The binder covers a largely helical surface of its target, a DUF3052 domain-containing protein from Mycobacteriaceae. Aromatic rings and small hydrophobic side chains lie there among positively charged arginines.

Target: MTTALYDDTTSAPGLAQLEQMLQIDRGSNIAVINAPPESGLRLLAISRANPYDVEVVIAFVTRRVDVAWIRAAYSAAGSGRTAWVVYPEPGRPGTDLRWEWFLAALRQYGVQAVQQVPIDGCWSAVLLQRKRNGEPEPGLVG

Starting binder, a nanobody: QVQLQESGGGLVQAGGSLRLSCAASGSSISDLAAGWYRQAPGKQREFVAISLFEDTFYAGSVKGRFTISRDNAKNTVYLQMNSLEPEDTAVYYCNVFNGFDEYWGQGTQVTVSA

In silico complex, binder last:
């Protein structure tokens, strides 16, 4: 989860910025999971809230393998709760994410990305939705 | 509903090999992430390997020695384990997760003797 020396992930967005950009109601129960260890979100990552019991899960994916570490986000989307995945712009140093890979990997966890929101020049977020049997993936409008 | 059954565990000497199988029934797992975890006595279950879309990922302690693969026609996921070490001794579990349901097998014991 550690990023490269020239990566901008050390300036990862804070909770207040995420709430604003993702239009999360003030006072919502939020869990932040899998935040990068060098991020400004370290205090948020030590939240005592159980991510399976909150209204909103905000999960970080910095590298491709991180898709396997955010199961609480998939559970939230699968149960109709709110799940956002925050990720660095693909192609930047410190991440091996590619957009098409990311979408396909999410589908393998039974979810799909239905909305993309840029957070800043280094980070974006996608809203997850439960994937229904046989339904086509909705198009993303970035 | 998916049911998972692991097999292929056993006793093997250090340096040896085993191939674990995870057969799924009930529904296809070809479009789902599938992986292997293990739990040694007195320890927490730990990640071993995962097949995720077109890629595979491994725990650092097994990379280069273990290989995850699939046979979608048989609805089965495999773990080829080579160059086994006593530290690999554990119950190995197959896992599939689709955001709504998490499926685990009952586990298969792997014991590696010095």
């Amino acid at each position: 989860m550690t990023t490269a020396l020239y990566d901008d992930t050390t300036s990862a967005p804070g909770l207040a910025q995420l709430e604003q950009m993702l239009q999360i109601d003030r006072g919502s129960n939020i869990a932040v999971i899998n935040a990068p260890p060098e991020s400004g979100l370290r205090l948020l990552a030590i939240s005592r809230a159980n991510p399976y019991d909150v209204e909103v899960v905000i999960a970080f994916v910095t590298r491709r393998v991180d898709v396997a570490w955010i199961r609480a986000a998939y559970s939230a989307a699968g149960s109709g709760r709110t799940a956002w995945v925050v990720y660095p712009e693909p192609g930047r140093p410190g991440t091996d994410l590619r957009w098409e890979w990311f979408l396909a990997a999410l589908r393998q966890y039974g979810v799909q990305a239905v909305q993309q929101v840029p957070i800043d020049g280094c980070w974006s977020a996608v809203l997850l939705q439960r994937k229904r049997n046989g339904e086509p993936e909705p198009g993303l409008v970035g | 509903q998916v049911q998972l059954q692991e097999s292929g565990g056993g006793l093997v000497q250090a340096g040896g090999s085993l191939r674990l199988s995870c057969a799924a029934s009930g529904s296809s797992i070809s479009d789902l992430a599938a992986g292997w975890y293990r739990q040694a006595p007195g320890k927490q279950r730990e990640f071993v390997a995962i097949s995720l879309f077109e890629d595979t990922f491994y725990a650092g302690s097994v990379k280069g020695r273990f290989t995850i693969s699939r046979d979608n026609a048989k609805n089965t996921v495999y773990l080829q384990m080579n160059s086994l070490e006593p530290e690999d001794t554990a119950v190995y579990y197959c896992n599939v997760f689709n955001g709504f349901d998490e499926y685990w097998g009952q586990g298969t014991q792997v014991t590696v003797s010095a």

The structures and outcomes here all come from computation, so experiments might tell a different story. Numbering runs sequentially along each chain rather than by an antibody scheme. Each round mutates the running best, initially the starting binder, and is compared with it.

What happens with L52I, which moves the branch point of a hydrophobic side chain in the binder's CDR2?

Prediction: The modelled interface improves, and this becomes the running best. Leucine rests against the target's V67, W101, A105 and Y109, while isoleucine keeps all but Y109. No contact is added, so the benefit may come from the shape of isoleucine, which branches closer to the backbone.

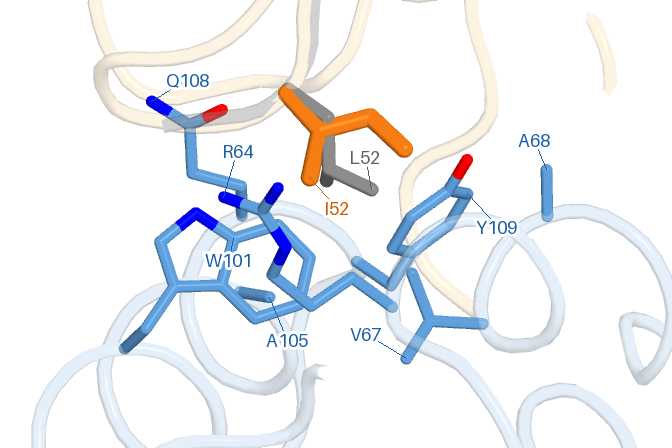
L52I, with the old side chain gray, the new one orange, and target residues including V67, W101, A105 and Y109 blue. Only one of the repeated predictions is pictured each time, with dashes for its possible hydrogen bonds; the description keeps to bonds found in a majority of the models.

How does a larger ring fare in CDR2, with F57W?

Prediction: It ranks far worse, and F57 stays. Both rings lie against the target's R64, V65 and W101, so the contacts do not explain the drop. The bulkier indole may fit that surface less comfortably.

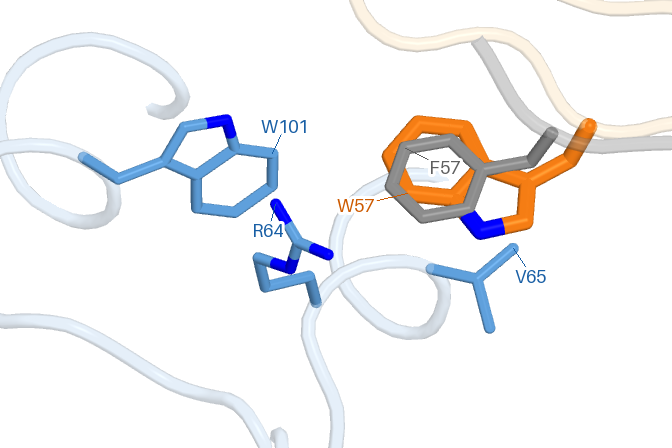
F57W beside target residues R64, V65 and W101.

What if I52F puts an aromatic ring at binder position 52?

Prediction: The modelled interface deteriorates sharply, so I52 is kept. Isoleucine meets the target's V67, W101 and A105, whereas the phenylalanine variant cannot be placed reliably. The ring may be too large for the space.

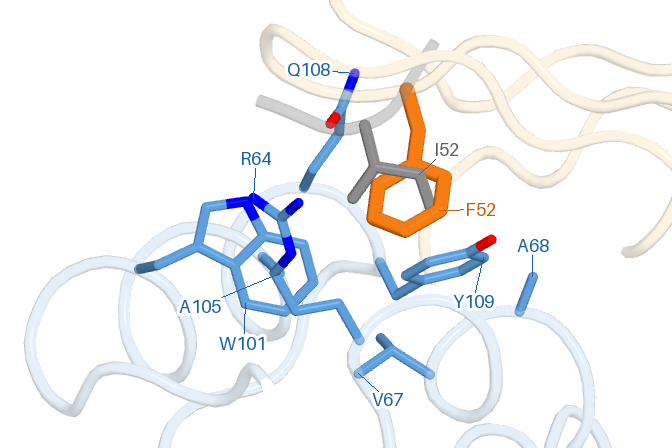
I52F among target residues V67, W101, A105 and Y109.

What comes of pairing A33P in CDR1 with F53L in CDR2?

Prediction: The pair ranks far better and joins the running best. Proline has no backbone NH to donate, and it gives up alanine's backbone hydrogen bond with the target's Q108 while nestling against Q108 and Y109. Leucine preserves phenylalanine's contacts with target W101 and A104 and its backbone bond to Q108, and adds packing against A105 and Q108.

Elsewhere, binder D31 gains a backbone hydrogen bond to Q108, and binder F100 reaches target Y74 and G110. Binder I52 leaves target V67 and A105, and binder G99 loses its backbone bond with Y109. A closer fit around Q108 is a plausible cause, but this round cannot divide the credit between the mutations.

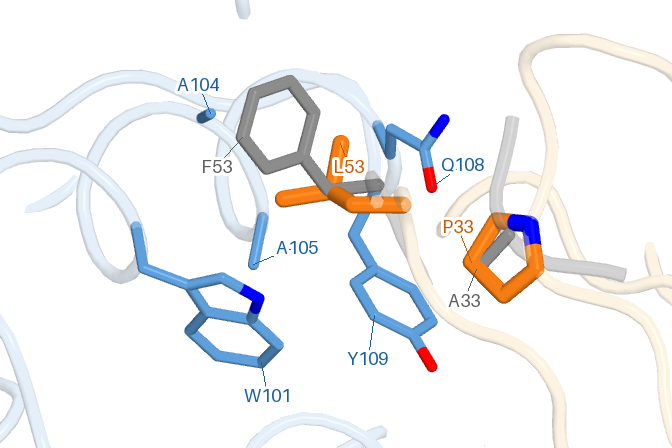
A33P and F53L with target residues W101, A104, A105, Q108 and Y109.

What does a hydroxyl on the CDR2 ring do, in F57Y?

Prediction: The design ranks worse and is set aside. Tyrosine holds the target's R64 and V65 but loses W101. Binder I52 regains target V67, and binder F100 slips off target Y74. Together with the tryptophan result, this suggests a site suited to a plain phenyl ring.

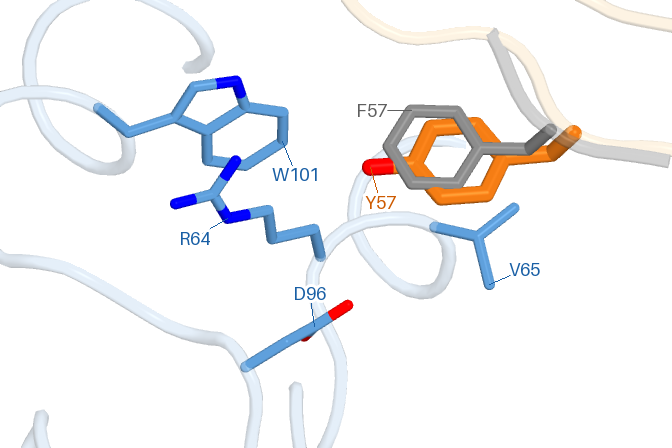
F57Y near target residues R64, V65, D96 and W101.

And L32M, which puts a more flexible side chain in CDR1?

Prediction: The ranking is essentially unchanged, and L32 remains. Either residue only grazes the target's Q108. Binder F100 again loses target Y74, which suggests that this contact alone matters little.

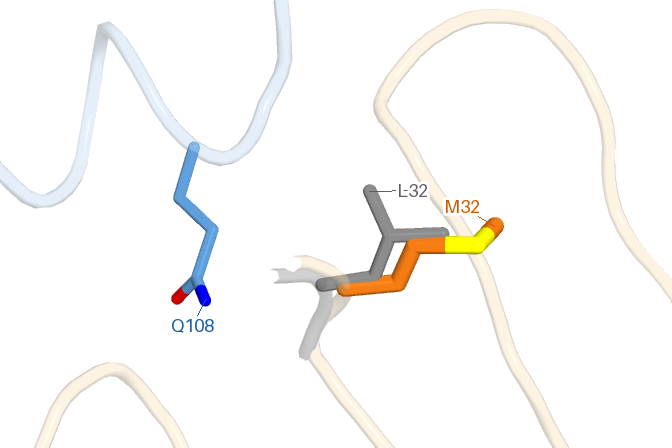
L32M next to target residue Q108.

Suppose L53F returns phenylalanine to CDR2 while P33 stays. What follows?

Prediction: A large deterioration of the modelled interface follows, so L53 is retained. Phenylalanine touches the same target residues, W101, A104, A105 and Q108, but the backbone hydrogen bond to Q108 disappears, as does binder F100's contact with target Y74. This isolates leucine as important alongside P33, perhaps because its smaller side chain lets the backbone settle against Q108.

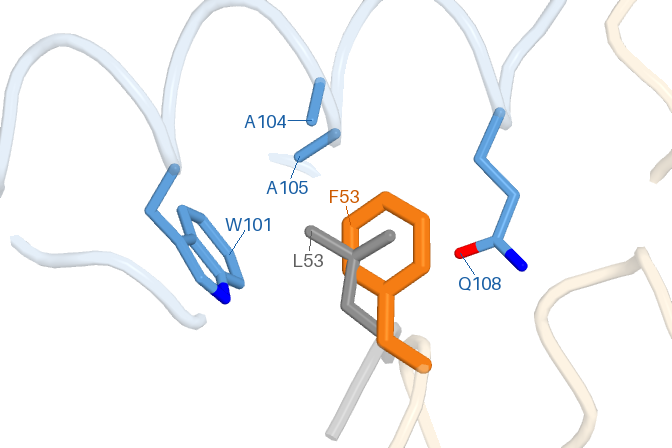
L53F with target residues W101, A104, A105 and Q108.

How does CDR1 respond when D31P trades a charge for a rigid ring?

Prediction: The modelled interface holds steady, and the running best keeps D31. Both residues hydrogen-bond to the target's Q108 through the backbone, which probably explains why the side chain makes little difference.

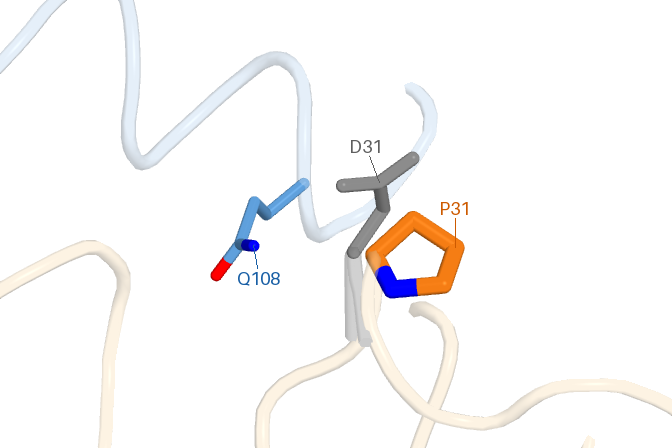
D31P beside target residue Q108.

In CDR3, what is the effect of F97K together with E102Q?

Prediction: This variant ranks far worse, and neither mutation is kept. Beforehand, F97 lies against the target's R71, Y74 and Y109, and E102 forms a salt bridge with R71. Afterwards, the binder's placement is too uncertain to read contacts from. Adding a positive charge and removing a negative one near an arginine may be unfavorable, though neither mutation can be blamed alone.

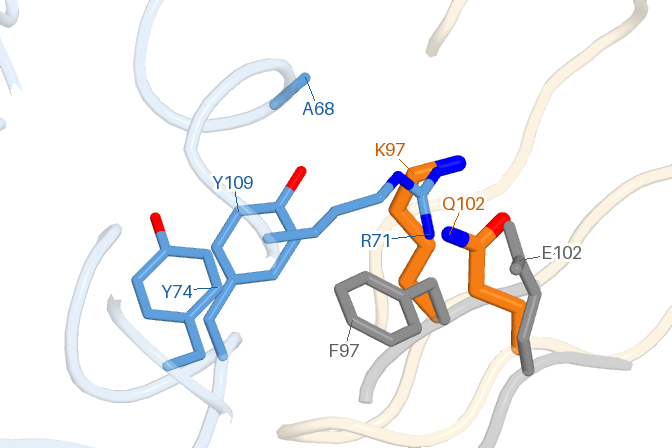
F97K and E102Q laid onto the earlier design's pose, with target residues A68, R71, Y74 and Y109.

What about D31N, which swaps the CDR1 acid for its neutral amide?

Prediction: It ranks about level, so D31 stays. Asparagine makes the same backbone bond to the target's Q108 as aspartate and proline do. The negative charge appears dispensable.

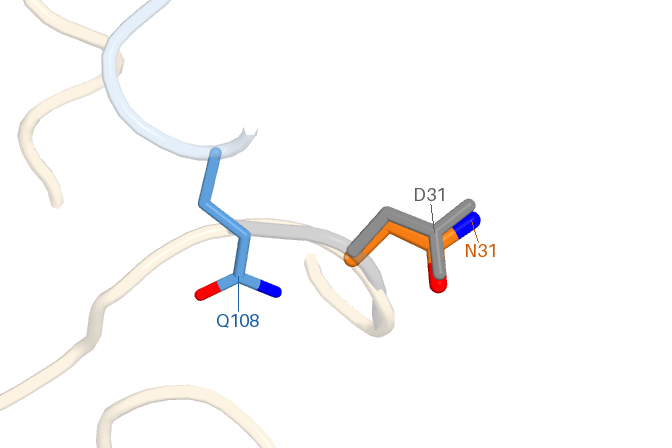
D31N beside target residue Q108.

With P33 and L53 now in place, what does I52L do in CDR2?

Prediction: The modelled interface deteriorates, and isoleucine is retained. Isoleucine now touches only the target's W101, while leucine reaches Y109 as well, and binder F100 loses target Y74. Leucine trails isoleucine in both settings despite touching more of the target, so shape seems to matter more than reach.

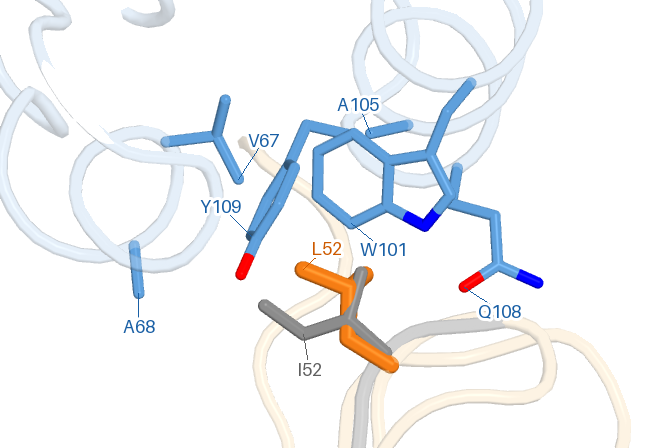
I52L among target residues V67, W101, A105 and Y109.

Where does the design land with F97Q and N98S in CDR3?

Prediction: It lands about where it was, and the running best is unchanged. Glutamine replaces the ring's packing against target R71 with a hydrogen bond, keeping Y109 and losing Y74. Binder N98 only brushes target Q108, Y109 and G110, and serine makes no lasting contact. Binder F100 picks up target V111. The new interactions may offset the lost ones.

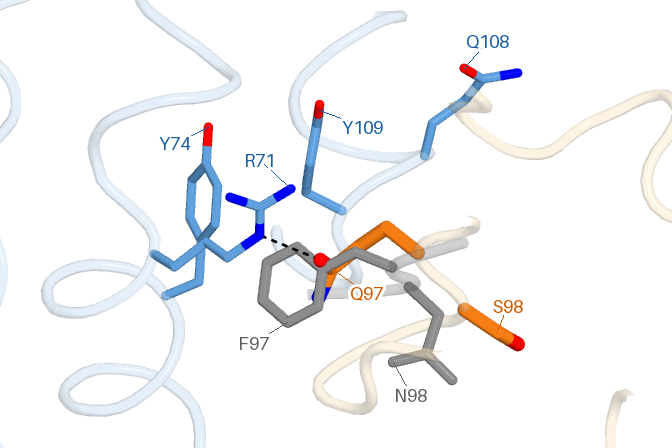
F97Q and N98S with target residues R71, Y74, Q108 and Y109.

What happens when P33L exchanges the CDR1 proline for leucine?

Prediction: The design ranks far worse, so P33 remains. Leucine still meets the target's Q108 and Y109, but binder D31 loses its backbone bond to Q108. Binder I52 regains target V67, while binder F100 leaves target Y74. Proline's restricted backbone may hold CDR1 in a shape that presents D31 to the target.

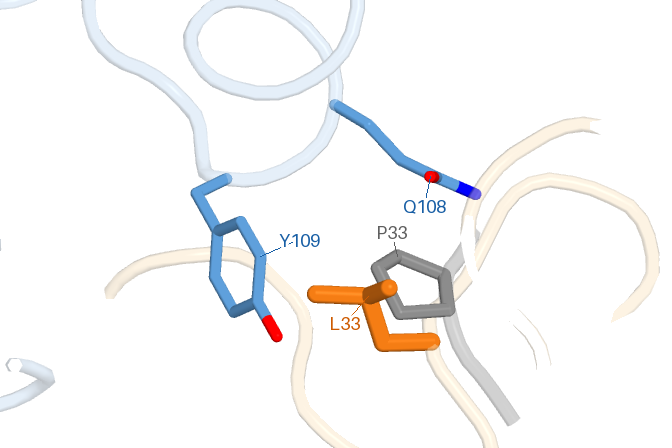
P33L against target residues Q108 and Y109.

How does D55A fare, shortening a CDR2 acid to a methyl group?

Prediction: There is no appreciable change in rank, and D55 is kept. Aspartate forms a salt bridge with target R64 and a hydrogen bond to W101, whereas alanine simply rests against W101. Binder F97 also loses target Y74. The polar bonds may yield little net benefit, since forming them means shedding water.

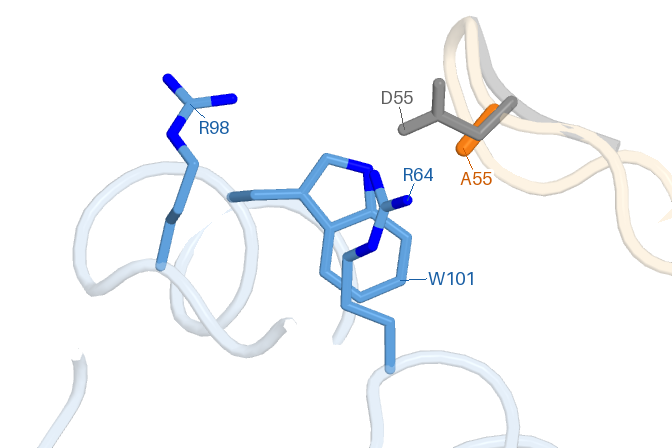
D55A near target residues R64, R98 and W101.

And if F97I replaces that CDR3 ring with a branched aliphatic side chain?

Prediction: The modelled interface is about as good as before, and F97 stays. Isoleucine keeps the target's R71 and Y109 but not Y74, and binder F100 gains target V111. As with glutamine, an aromatic ring appears optional here.

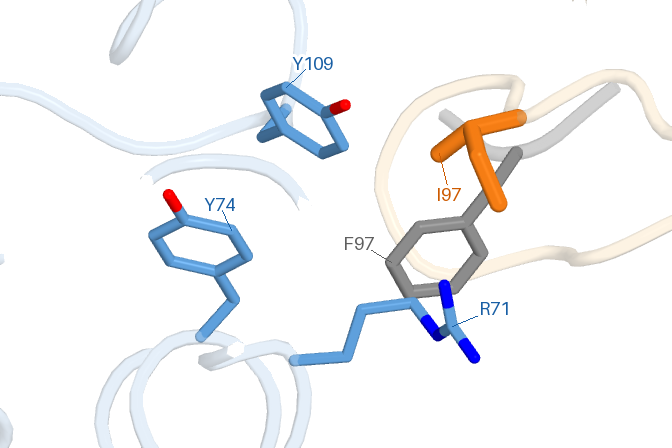
F97I with target residues R71, Y74 and Y109.

The best design overall comes from the fourth round and carries A33P, L52I and F53L. It ranks far better than the starting binder, and its interface is predicted with confidence.

Final binder: QVQLQESGGGLVQAGGSLRLSCAASGSSISDLPAGWYRQAPGKQREFVAISILEDTFYAGSVKGRFTISRDNAKNTVYLQMNSLEPEDTAVYYCNVFNGFDEYWGQGTQVTVSA

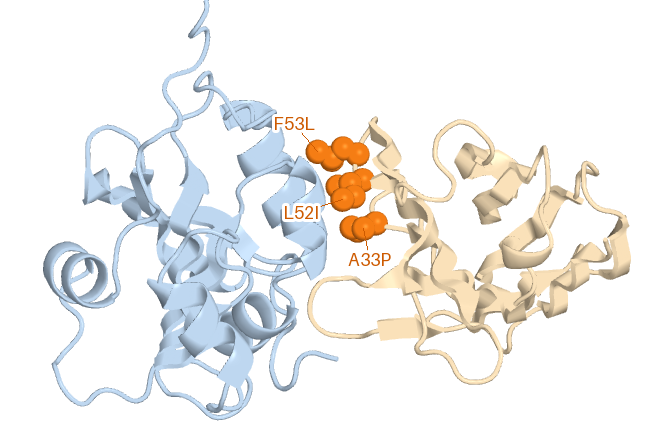
The whole final complex, with the target pale blue, the binder pale orange and the side chains that differ from the start as orange spheres.

What, then, does this target want from a binder? The predictions favor closely fitting hydrophobic side chains around the target's W101, Q108 and Y109: proline at binder position 33, isoleucine at 52, leucine at 53 and phenylalanine at 57. They also favor keeping the backbone hydrogen bonds from binder positions 31 and 53 to Q108. In CDR3, F97 and E102 attend to target R71, while F100, never itself mutated, covers target Y74, G78, G110 and R130.

The modelled interface tolerates the substitutions tried at binder positions 31, 32 and 55, and at 97 it accepts isoleucine, or glutamine alongside N98S. The predictions argue against phenylalanine at 52 or 53, leucine at 33 or 52, a larger or hydroxylated ring at 57, and a combined shift toward positive charge at 97 and 102, opposite the target's R71.